Engineer: The target is large ribosomal subunit protein uL11 from Rhabditida.

Its sequence is: MSKLVLNNVVSVKHNGDLTVEQVINIARQMRPRSMAKKLEGTVKEILGTAQSVGCTVNGQHPHDIVDAIRSGDIVIPED

The starting antibody Fv is: VH: EVQLVESGAEVKKPGSSVKVSCMASGGTSSFITYSWVRQAPGQGLEWMGGIILNFRKANYAQKFQGRVTITADASTSTVYMELSSLRSEDTAVYYCARESFNITPDSVDDDRYVWGQGTTVTVSS VL: QSALTQPASLSGSPGQSITISCSGSSSGNVSFDGVSWYQQHPGKAPKLIIYDVSKRPSGVSDRLSGSKSGTTASLTISGLQAEDEADYYCSSFDGLLQEVFGGGTKLTVL

Predicted structure:
């Protein structure tokens, strides 16, 4: 059963947790379809979606990651 | 390689509902989205909605809002599209399509975008 | 009233090059950096041939190329062959998941 597998495997579809680096990598690939002017904006789009469904990023609530980006505690590359 | 296999053809009466399934085989861990796209006889492609599988977050074209529901079962790698209140103009081939994105730079990725074979839904009285 | 306009049909002779256009009509598309092209033979599912304007998936012939200028994307097929006879659709995205298709172009190889 997939629930038991989730206890032993770390992946987006199993644990619902992402790292900031994984989000950045996804954002780079989605950059062409994003209306945001910078990679940071695309990252925030993904974080907003993750927040709406209760996924965590770096083990934290996505809103906390967005706040850290705004404060400069987490720096998103230009590209 | 990823392959998408859709459920079989359906003949439906007006006012009923249809639920089409799309099962993926193959593929690796990825960030995945699915789209449902239909094509009426002799007409072009029409996007109905999609789902981000990792988040189970669905989004719908405004035209279909309220009539279409897209869901996923990660344990069986299957996505579903249900269209309610069917009318004759809903007669079409219904395609699923899967897009994958690398989670990490070292991920072995599948084909970027793969289509199912299509499910013919005929709505007639 | 697709947000993306394509010519309904085009034709060319074997060996020629042909270009299929895909233009934004009005409205909210700021950038065409995410334009995709799909090829569809009769009775078959569409197949992705170009994504992100100009990138080819693995296995797609280098005779097919994509470009854009402003809000017009172009698919160019060089060295036309009988197998290129198909319907061609462009698409773009309005956000991470929202997709819009052009009306399609029927390409005939004479």
């Amino acid at each position: 059963m997939s629930k038991l597998v989730l206890n032993n495997v770390v992946s987006v579809k199993h644990n619902g947790d992402l790292t900031v680096e994984q989000v950045i990598n996804i954002a780079r690939q989605m950059r062409p379809r994003s209306m945001a002017k910078k990679l940071e904006g695309t990252v925030k789009e993904i974080l907003g979606t993750a927040q709406s469904v209760g996924c965590t990023v770096n083990g934290q609530h996505p809103h906390d990651i967005v706040d850290a980006i705004r404060s400069g505690d987490i720096v998103i590359p230009e590209d | 390689e990823v392959q998408l296999v859709e459920s079989g053809a359906e003949v439906k009466k007006p006012g009923s509902s249809v639920k089409v399934s799309c099962m993926a085989s193959g593929g690796t861990s990825s960030f995945i989205t699915y789209s449902w796209v239909r094509q009426a006889p002799g007409q072009g492609l029409e996007w109905m909605g999609g789902i981000i599988l990792n988040f189970r977050k669905a989004n719908y074209a405004q035209k279909f809002q309220g009539r279409v529901t897209i869901t996923a079962d990660a344990s069986t790698s299957t996505v579903y599209m249900e269209l309610s209140s069917l009318r004759s103009e809903d007669t079409a081939v219904y395609y699923c399509a899967r897009e994958s994105f690398n989670i990490t730079p070292d991920s072995v990725d599948d084909d970027r975008y793969v289509w199912g074979q299509g499910t013919t839904v005929t709505v007639s009285s | 009233q697709s947000a993306l306009t394509q010519p309904a049909s085009l034709s060319g002779s074997p060996g020629q090059s042909i270009t299929i256009s895909c233009s934004g009509s009005s409205s909210g598309n700021v950038s065409f950096d995410g334009v995709s092209w799909y090829q569809q033979h009769p009775g078959k599912a569409p197949k992705l041939i170009i994504y992100d304007v100009s990138k080819r998936p693995s296995g797609v012939s280098d005779r097919l190329s994509g470009s854009k200028s402003g809000t017009t994307a172009s698919l160019t097929i060089s060295g036309l062959q009988a197998e290129d006879e198909a319907d061609y659709y462009c698409s773009s995205f309005d956000g991470l998941l929202q997709e819009v298709f052009g009306g399609g172009t029927k390409l005939t190889v004479l």

Analyst: All structures and binding effects here are computed, so experiments might show something different.

Engineer: Each chain is numbered sequentially, with H: for heavy, L: for light and no prefix for the target. Round one makes I to Q at position H:52, F to P at H:101 and D to Y at L:33. H:I52 grazes T49, H:F101 lies against Q29, M30 and R33, and L:D33 meets P32. What happens?

Analyst: The variant is predicted to bind far worse, with no reliable pose. Losing the H:101 ring may contribute, but the edits cannot be separated. The starting design remains the reference, the best so far.

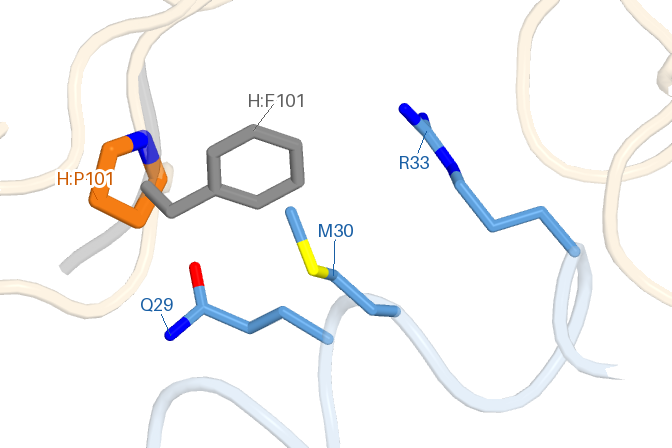
F to P at H:101 is overlaid on the earlier pose, with the old side chain gray, the new one orange and target residues Q29, M30 and R33 blue. These views use one predicted model apiece and draw its polar contacts as dashes; the text counts only contacts that most of the models share.

Engineer: What about I to Y at position H:103? The isoleucine touches Q22, and its backbone hydrogen-bonds to N25.

Analyst: That is predicted to be beneficial and becomes the reference. Tyrosine keeps both contacts and adds L18 and I26. The pose shifts, and H:F55 and L:L96 lose I46, but the ring's wider hydrophobic coverage probably outweighs that.

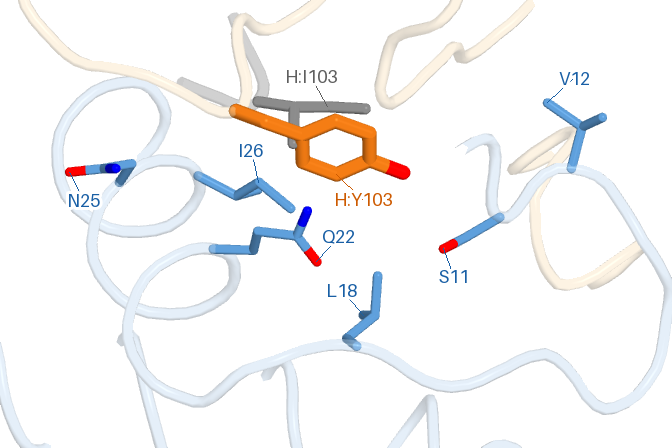
I to Y at H:103 is shown with L18, Q22, N25 and I26.

Engineer: Next come P to M at position H:105, G to M at L:34 and D to Y at L:52. H:P105 brushes N25, L:G34 shares a backbone hydrogen bond with P32, and L:D52 rests against P32.

Analyst: They are predicted to destabilize the complex severely, so the reference stays. No dependable pose emerges, leaving crowding around P32 as only a guess.

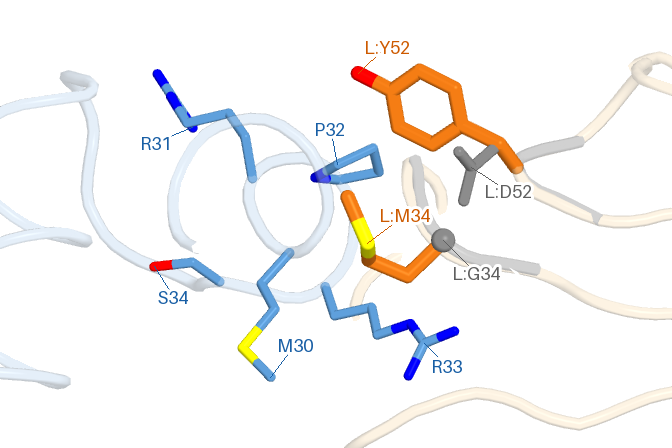
G to M at L:34 and D to Y at L:52 are overlaid on the earlier pose beside M30 through S34.

Engineer: Round four makes F to W at position H:55, N to P at H:102 and F to Y at L:93. H:F55 covers L18, T49, A50, V53 and C55, the H:N102 backbone bonds to Q29, and L:F93 lies against R33.

Analyst: This design is predicted to bind better, and all three edits carry forward. In a shifted pose, H:W55 keeps its patch except L18, and H:K57 loses T49. H:P102 retains the backbone bond, while L:Y93 adds a hydrogen bond to R33. The larger ring, a stiffer loop or the new bond could each help.

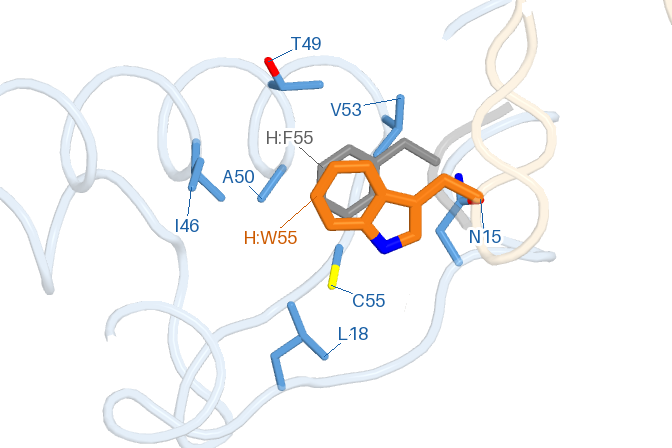
F to W at H:55 is shown with L18, T49, A50, V53 and C55.

Engineer: How about F to M at position H:101, P to Y at H:102 and D to N at L:52? H:F101 contacts Q29, M30 and R33, H:P102 bonds to Q29, and L:D52 touches P32.

Analyst: The combination is predicted to be strongly deleterious and is dropped. There is no trustworthy pose to explain why, though losing both the H:101 ring and proline's rigidity may unsettle the loop.

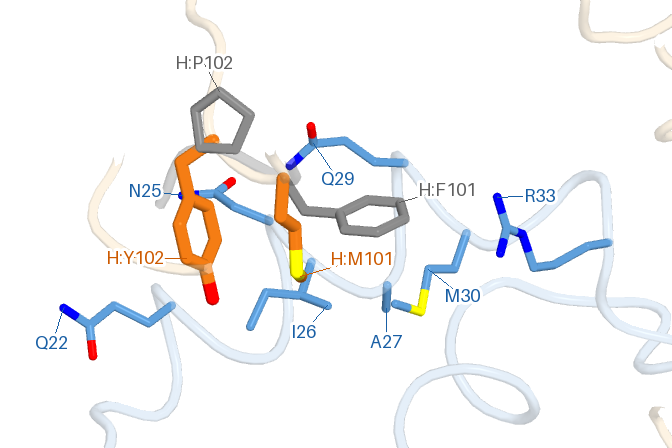
F to M at H:101 and P to Y at H:102 are overlaid on the earlier pose near Q29, M30 and R33.

Engineer: Round six has T to V at position H:33, T to Y at H:104 and D to E at L:94. H:T104 skims N25, and the others have no lasting target contact.

Analyst: Together they are predicted to stabilize the complex, giving a new reference. H:Y104 lies against E21 and Q22 and hydrogen-bonds to Q22. H:V33 just reaches M30, L:E94 stays out of contact, and L:Y93 loses its bond to R33. The tyrosine's added surface is the likeliest contributor, though it is not tested alone.

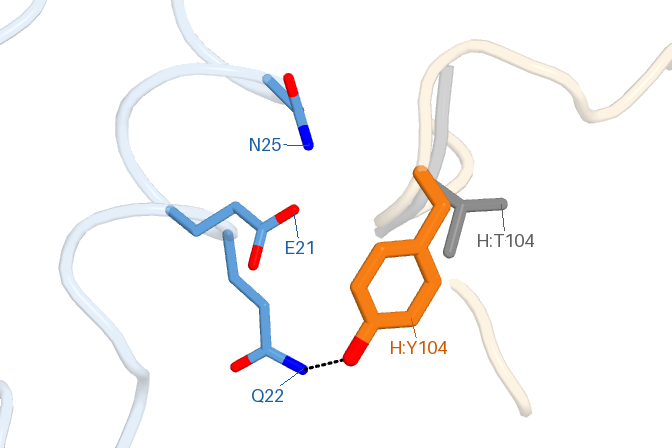
T to Y at H:104 is shown with E21, Q22 and N25.

Engineer: And Y to F at position H:103? The tyrosine covers L18, Q22 and I26, with a backbone bond to N25.

Analyst: It is predicted to be neutral, so tyrosine stays. Phenylalanine makes the same contacts, suggesting that the ring matters and the hydroxyl adds little.

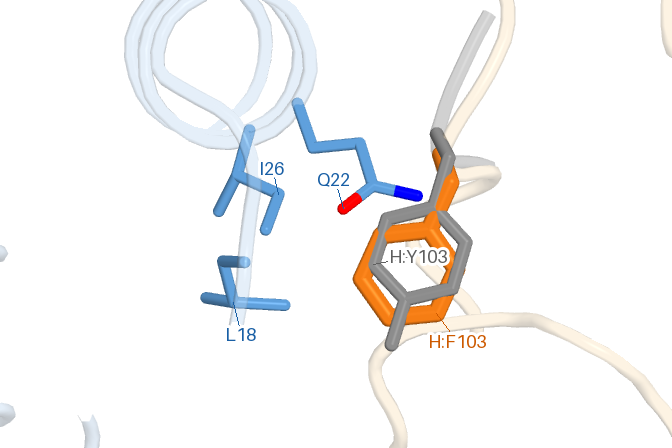
Y to F at H:103 is shown with L18, Q22 and I26.

Engineer: Round eight edits that same tyrosine, Y to S at position H:103, alongside P to L at H:102 and G to D at L:95. H:P102 bonds to Q29, and L:G95 grazes R33.

Analyst: The result is predicted to bind much worse and is discarded. Both backbone bonds survive, but serine loses L18 and I26, and L:D95 sits near the similarly charged E45. Lost packing and repulsion plausibly outweigh H:W55 gaining L18 and L:Y93 regaining its R33 bond.

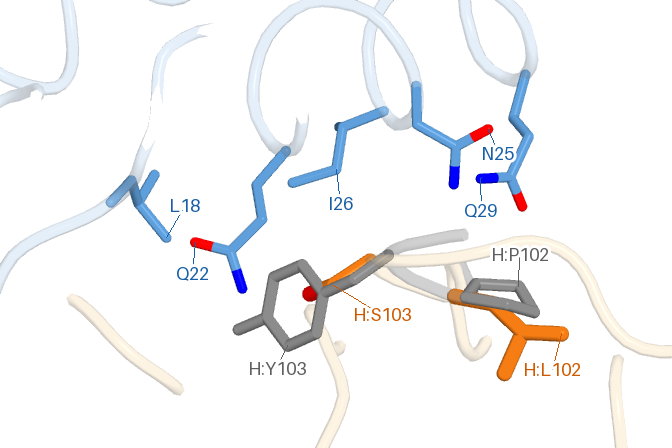
Y to S at H:103 and P to L at H:102 are shown with L18, Q22, N25, I26 and Q29.

Engineer: What follows from T to S at position H:28, S to D at H:29 and S to N at L:31? Only L:S31 has steady contacts, touching R33 and bonding to the P32 backbone.

Analyst: The set is predicted to be neutral, leaving the reference unchanged. L:N31 rests on P32 and bonds to the P32 and S34 backbones, while L:G34 loses its P32 bond, so gain and loss may cancel. The edited heavy positions remain out of contact.

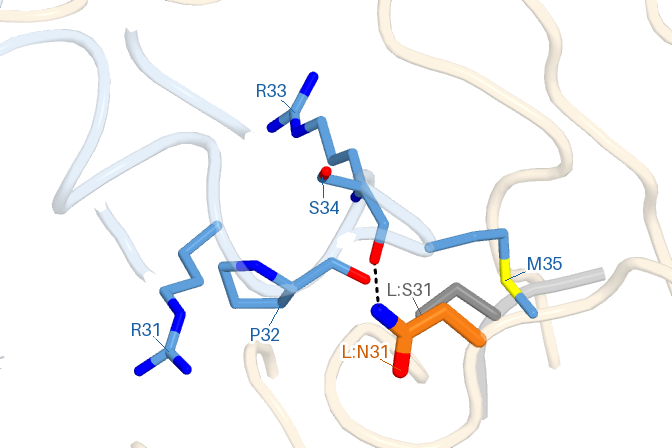
S to N at L:31 is shown with R31 through M35.

Engineer: Round ten repeats S to N at position L:31, beside P32 and R33, with Y to F at H:113 and Q to T at L:98, where neither old residue has a steady contact.

Analyst: This variant is predicted to bind better and becomes the reference. L:N31 bonds to the backbones of R31, P32 and S34 and lies against P32 and M35. L:L96 gains I46 and a backbone bond to R33, and L:E99 forms a salt bridge with R33, while L:D33, L:G34 and L:D52 lose their P32 contacts. H:F113 and L:T98 make no steady contact but may help indirectly, since the previous round's asparagine brought no net gain.

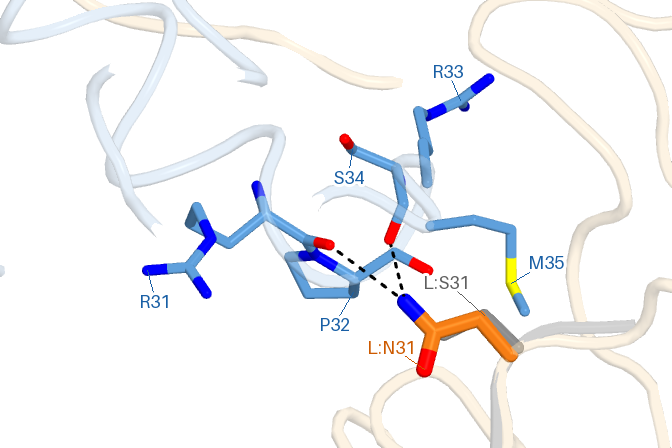
S to N at L:31 is shown with R31, P32, R33, S34 and M35.

Engineer: Now take F to H at position H:101, P to V at H:102 and Y to E at L:93. H:F101 meets Q29, M30 and R33, H:P102 bonds to Q29, and L:Y93 flanks R33.

Analyst: These edits are predicted to destabilize the complex greatly and are not kept. No reliable pose is found. Glutamate might seem suited to R33, but perhaps charge cannot replace the aromatic packing around it.

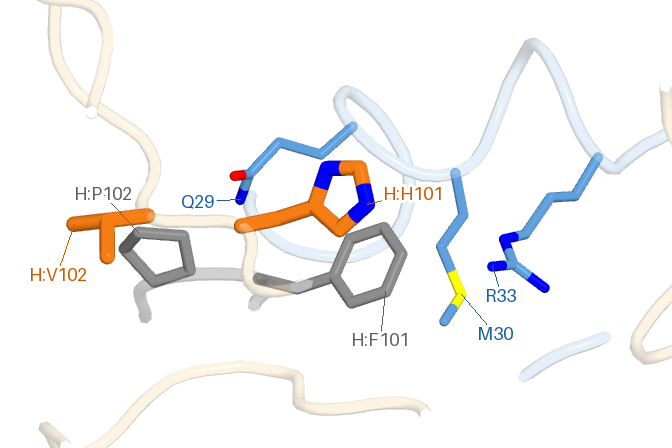
F to H at H:101 and P to V at H:102 are overlaid on the earlier pose near Q29, M30 and R33.

Engineer: Round twelve brings V to I at position L:30, Y to R at L:93 and G to Y at L:95. L:V30 brushes M35, L:Y93 lies against R33, and L:G95 just reaches R33.

Analyst: They are predicted to be highly deleterious, so the reference holds. L:Y95 makes broad contact with M30, R33, E45, I46 and T49, while L:I30 has no steady partner. However, L:R93 puts positive charge beside R33, as H:R112 now does, and the bonds from L:N31 to R31 and L:L96 to R33 disappear. Repulsion may overwhelm the added packing.

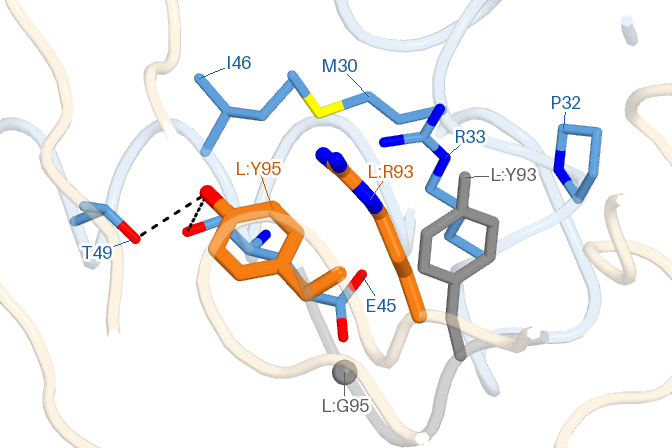
G to Y at L:95 and Y to R at L:93 are shown with M30, R33, E45, I46 and T49.

Engineer: What about E to D at position H:99, Y to M at H:103 and L to F at L:96? H:E99 pairs with R33, H:Y103 covers L18, Q22 and I26, and L:L96 contacts M30, R33, E45 and I46.

Analyst: That design is predicted to bind far worse and is set aside. H:D99 keeps the salt bridge, and L:F96 adds S34 and T42. But H:M103 loses L18, H:Y104 loses E21, L:N31 loses M35, and the L:E99 salt bridge breaks. These scattered losses probably exceed the gains.

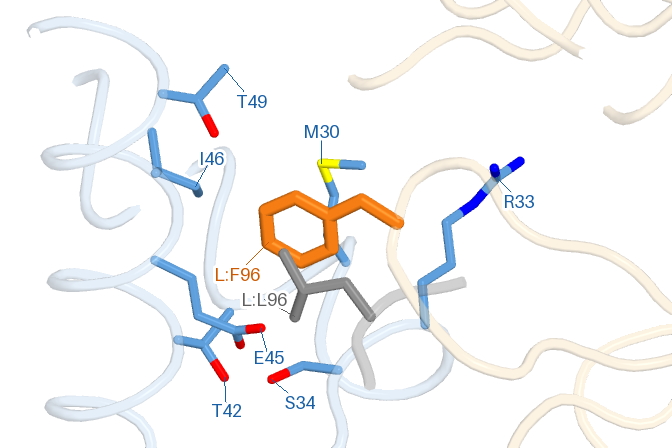
L to F at L:96 is shown with M30, R33, S34, T42, E45 and I46.

Engineer: Round fourteen is N to G at position L:29, where asparagine skims M35.

Analyst: It is predicted to be deleterious, so asparagine stays. Glycine skims M35 too, so direct contact does not explain it. The L:N31 bond to R31 and the polar links from L:L96 and L:E99 to R33 vanish, although L:D33 regains P32 and L:Y93 bonds to R33. Glycine may loosen the loop.

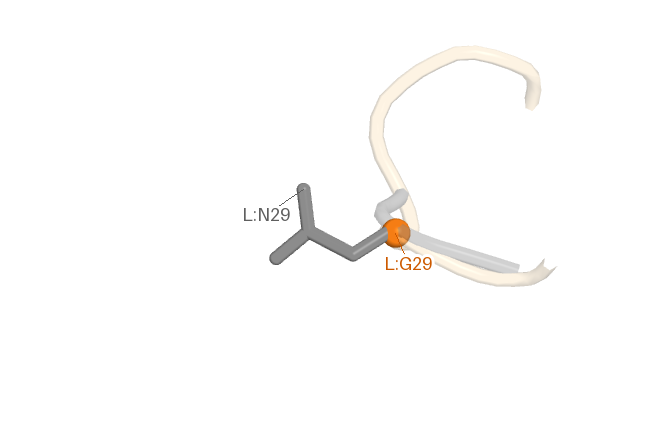
N to G at L:29 is shown with no target residue close enough to draw.

Engineer: And N to D at position L:31? That asparagine bonds to the R31, P32 and S34 backbones and rests on P32 and M35.

Analyst: This edit is predicted to destabilize the complex sharply and is rejected. The pose shifts, aspartate holds no steady contact, and L:L96 loses E45, I46 and its R33 bond. Asparagine's amide can donate hydrogen bonds to backbone carbonyls and aspartate's carboxylate cannot, which is the likely cause.

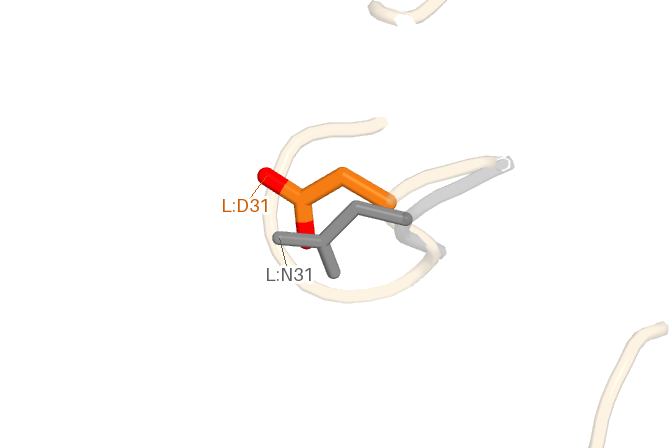
N to D at L:31 is shown with the old binder overlaid on the new pose and no target residue close enough to draw.

Engineer: Round sixteen makes S to G at position H:100, Y to D at L:93 and G to R at L:95. H:S100 grazes Q29, L:Y93 flanks R33, and L:G95 brushes R33.

Analyst: The variant is predicted to bind much worse, and the reference stands. Without a credible pose the cause is uncertain, but removing a ring and adding positive charge near R33 could both hurt.

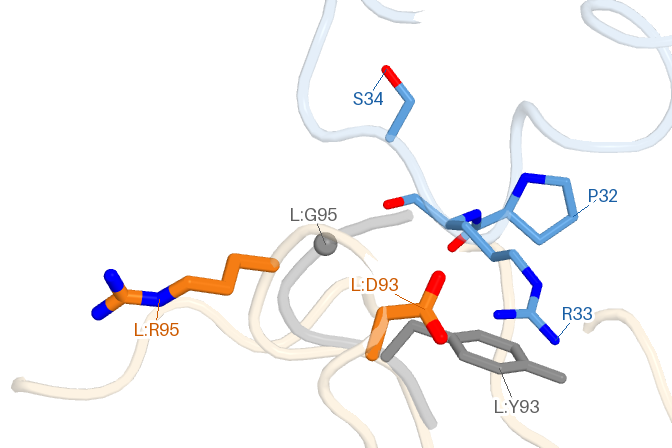
Y to D at L:93 and G to R at L:95 are overlaid on the earlier pose near P32, R33 and S34.

Engineer: Which design is best overall?

Analyst: The one from round ten, which carries the edits of rounds two, four, six and ten and is predicted to bind far better than the start.

Its sequence is: VH: EVQLVESGAEVKKPGSSVKVSCMASGGTSSFIVYSWVRQAPGQGLEWMGGIILNWRKANYAQKFQGRVTITADASTSTVYMELSSLRSEDTAVYYCARESFPYYPDSVDDDRFVWGQGTTVTVSS VL: QSALTQPASLSGSPGQSITISCSGSSSGNVNFDGVSWYQQHPGKAPKLIIYDVSKRPSGVSDRLSGSKSGTTASLTISGLQAEDEADYYCSSYEGLLTEVFGGGTKLTVL

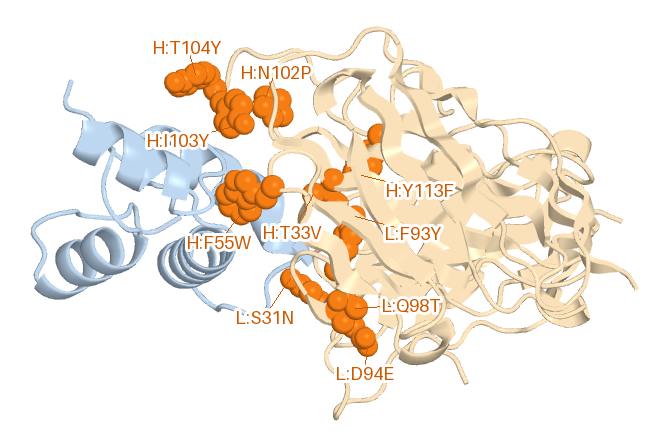
The final complex shows the target in pale blue, the binder in pale orange and side chains that differ from the start as orange spheres.

Engineer: What does this target want from a binder?

Analyst: The predictions favor aromatic side chains against its helices. The clearest case is tyrosine or phenylalanine at H:103, over L18, Q22 and I26. The best design also places H:F31 on I26 and M30, H:W55 on T49, A50, V53 and C55, and H:Y104 on E21 and Q22, though their individual contributions are untested.

Around R33, they favor the rings of H:F101 and L:Y93, leucine at L:96, and the acidic H:E99 and L:E99. The R31 to S34 backbone suits a neutral hydrogen-bond donor at L:31, while H:P102 and H:Y103 hold Q29 and N25 through their backbones.

They disfavor aspartate at L:31 and glycine at L:29. Less certainly, since those edits come in groups, they disfavor replacing H:F101, removing the L:93 ring, and placing positive charge near R33 or negative charge near E45. Extra contacts at one position are not expected to guarantee better binding when existing ones are lost.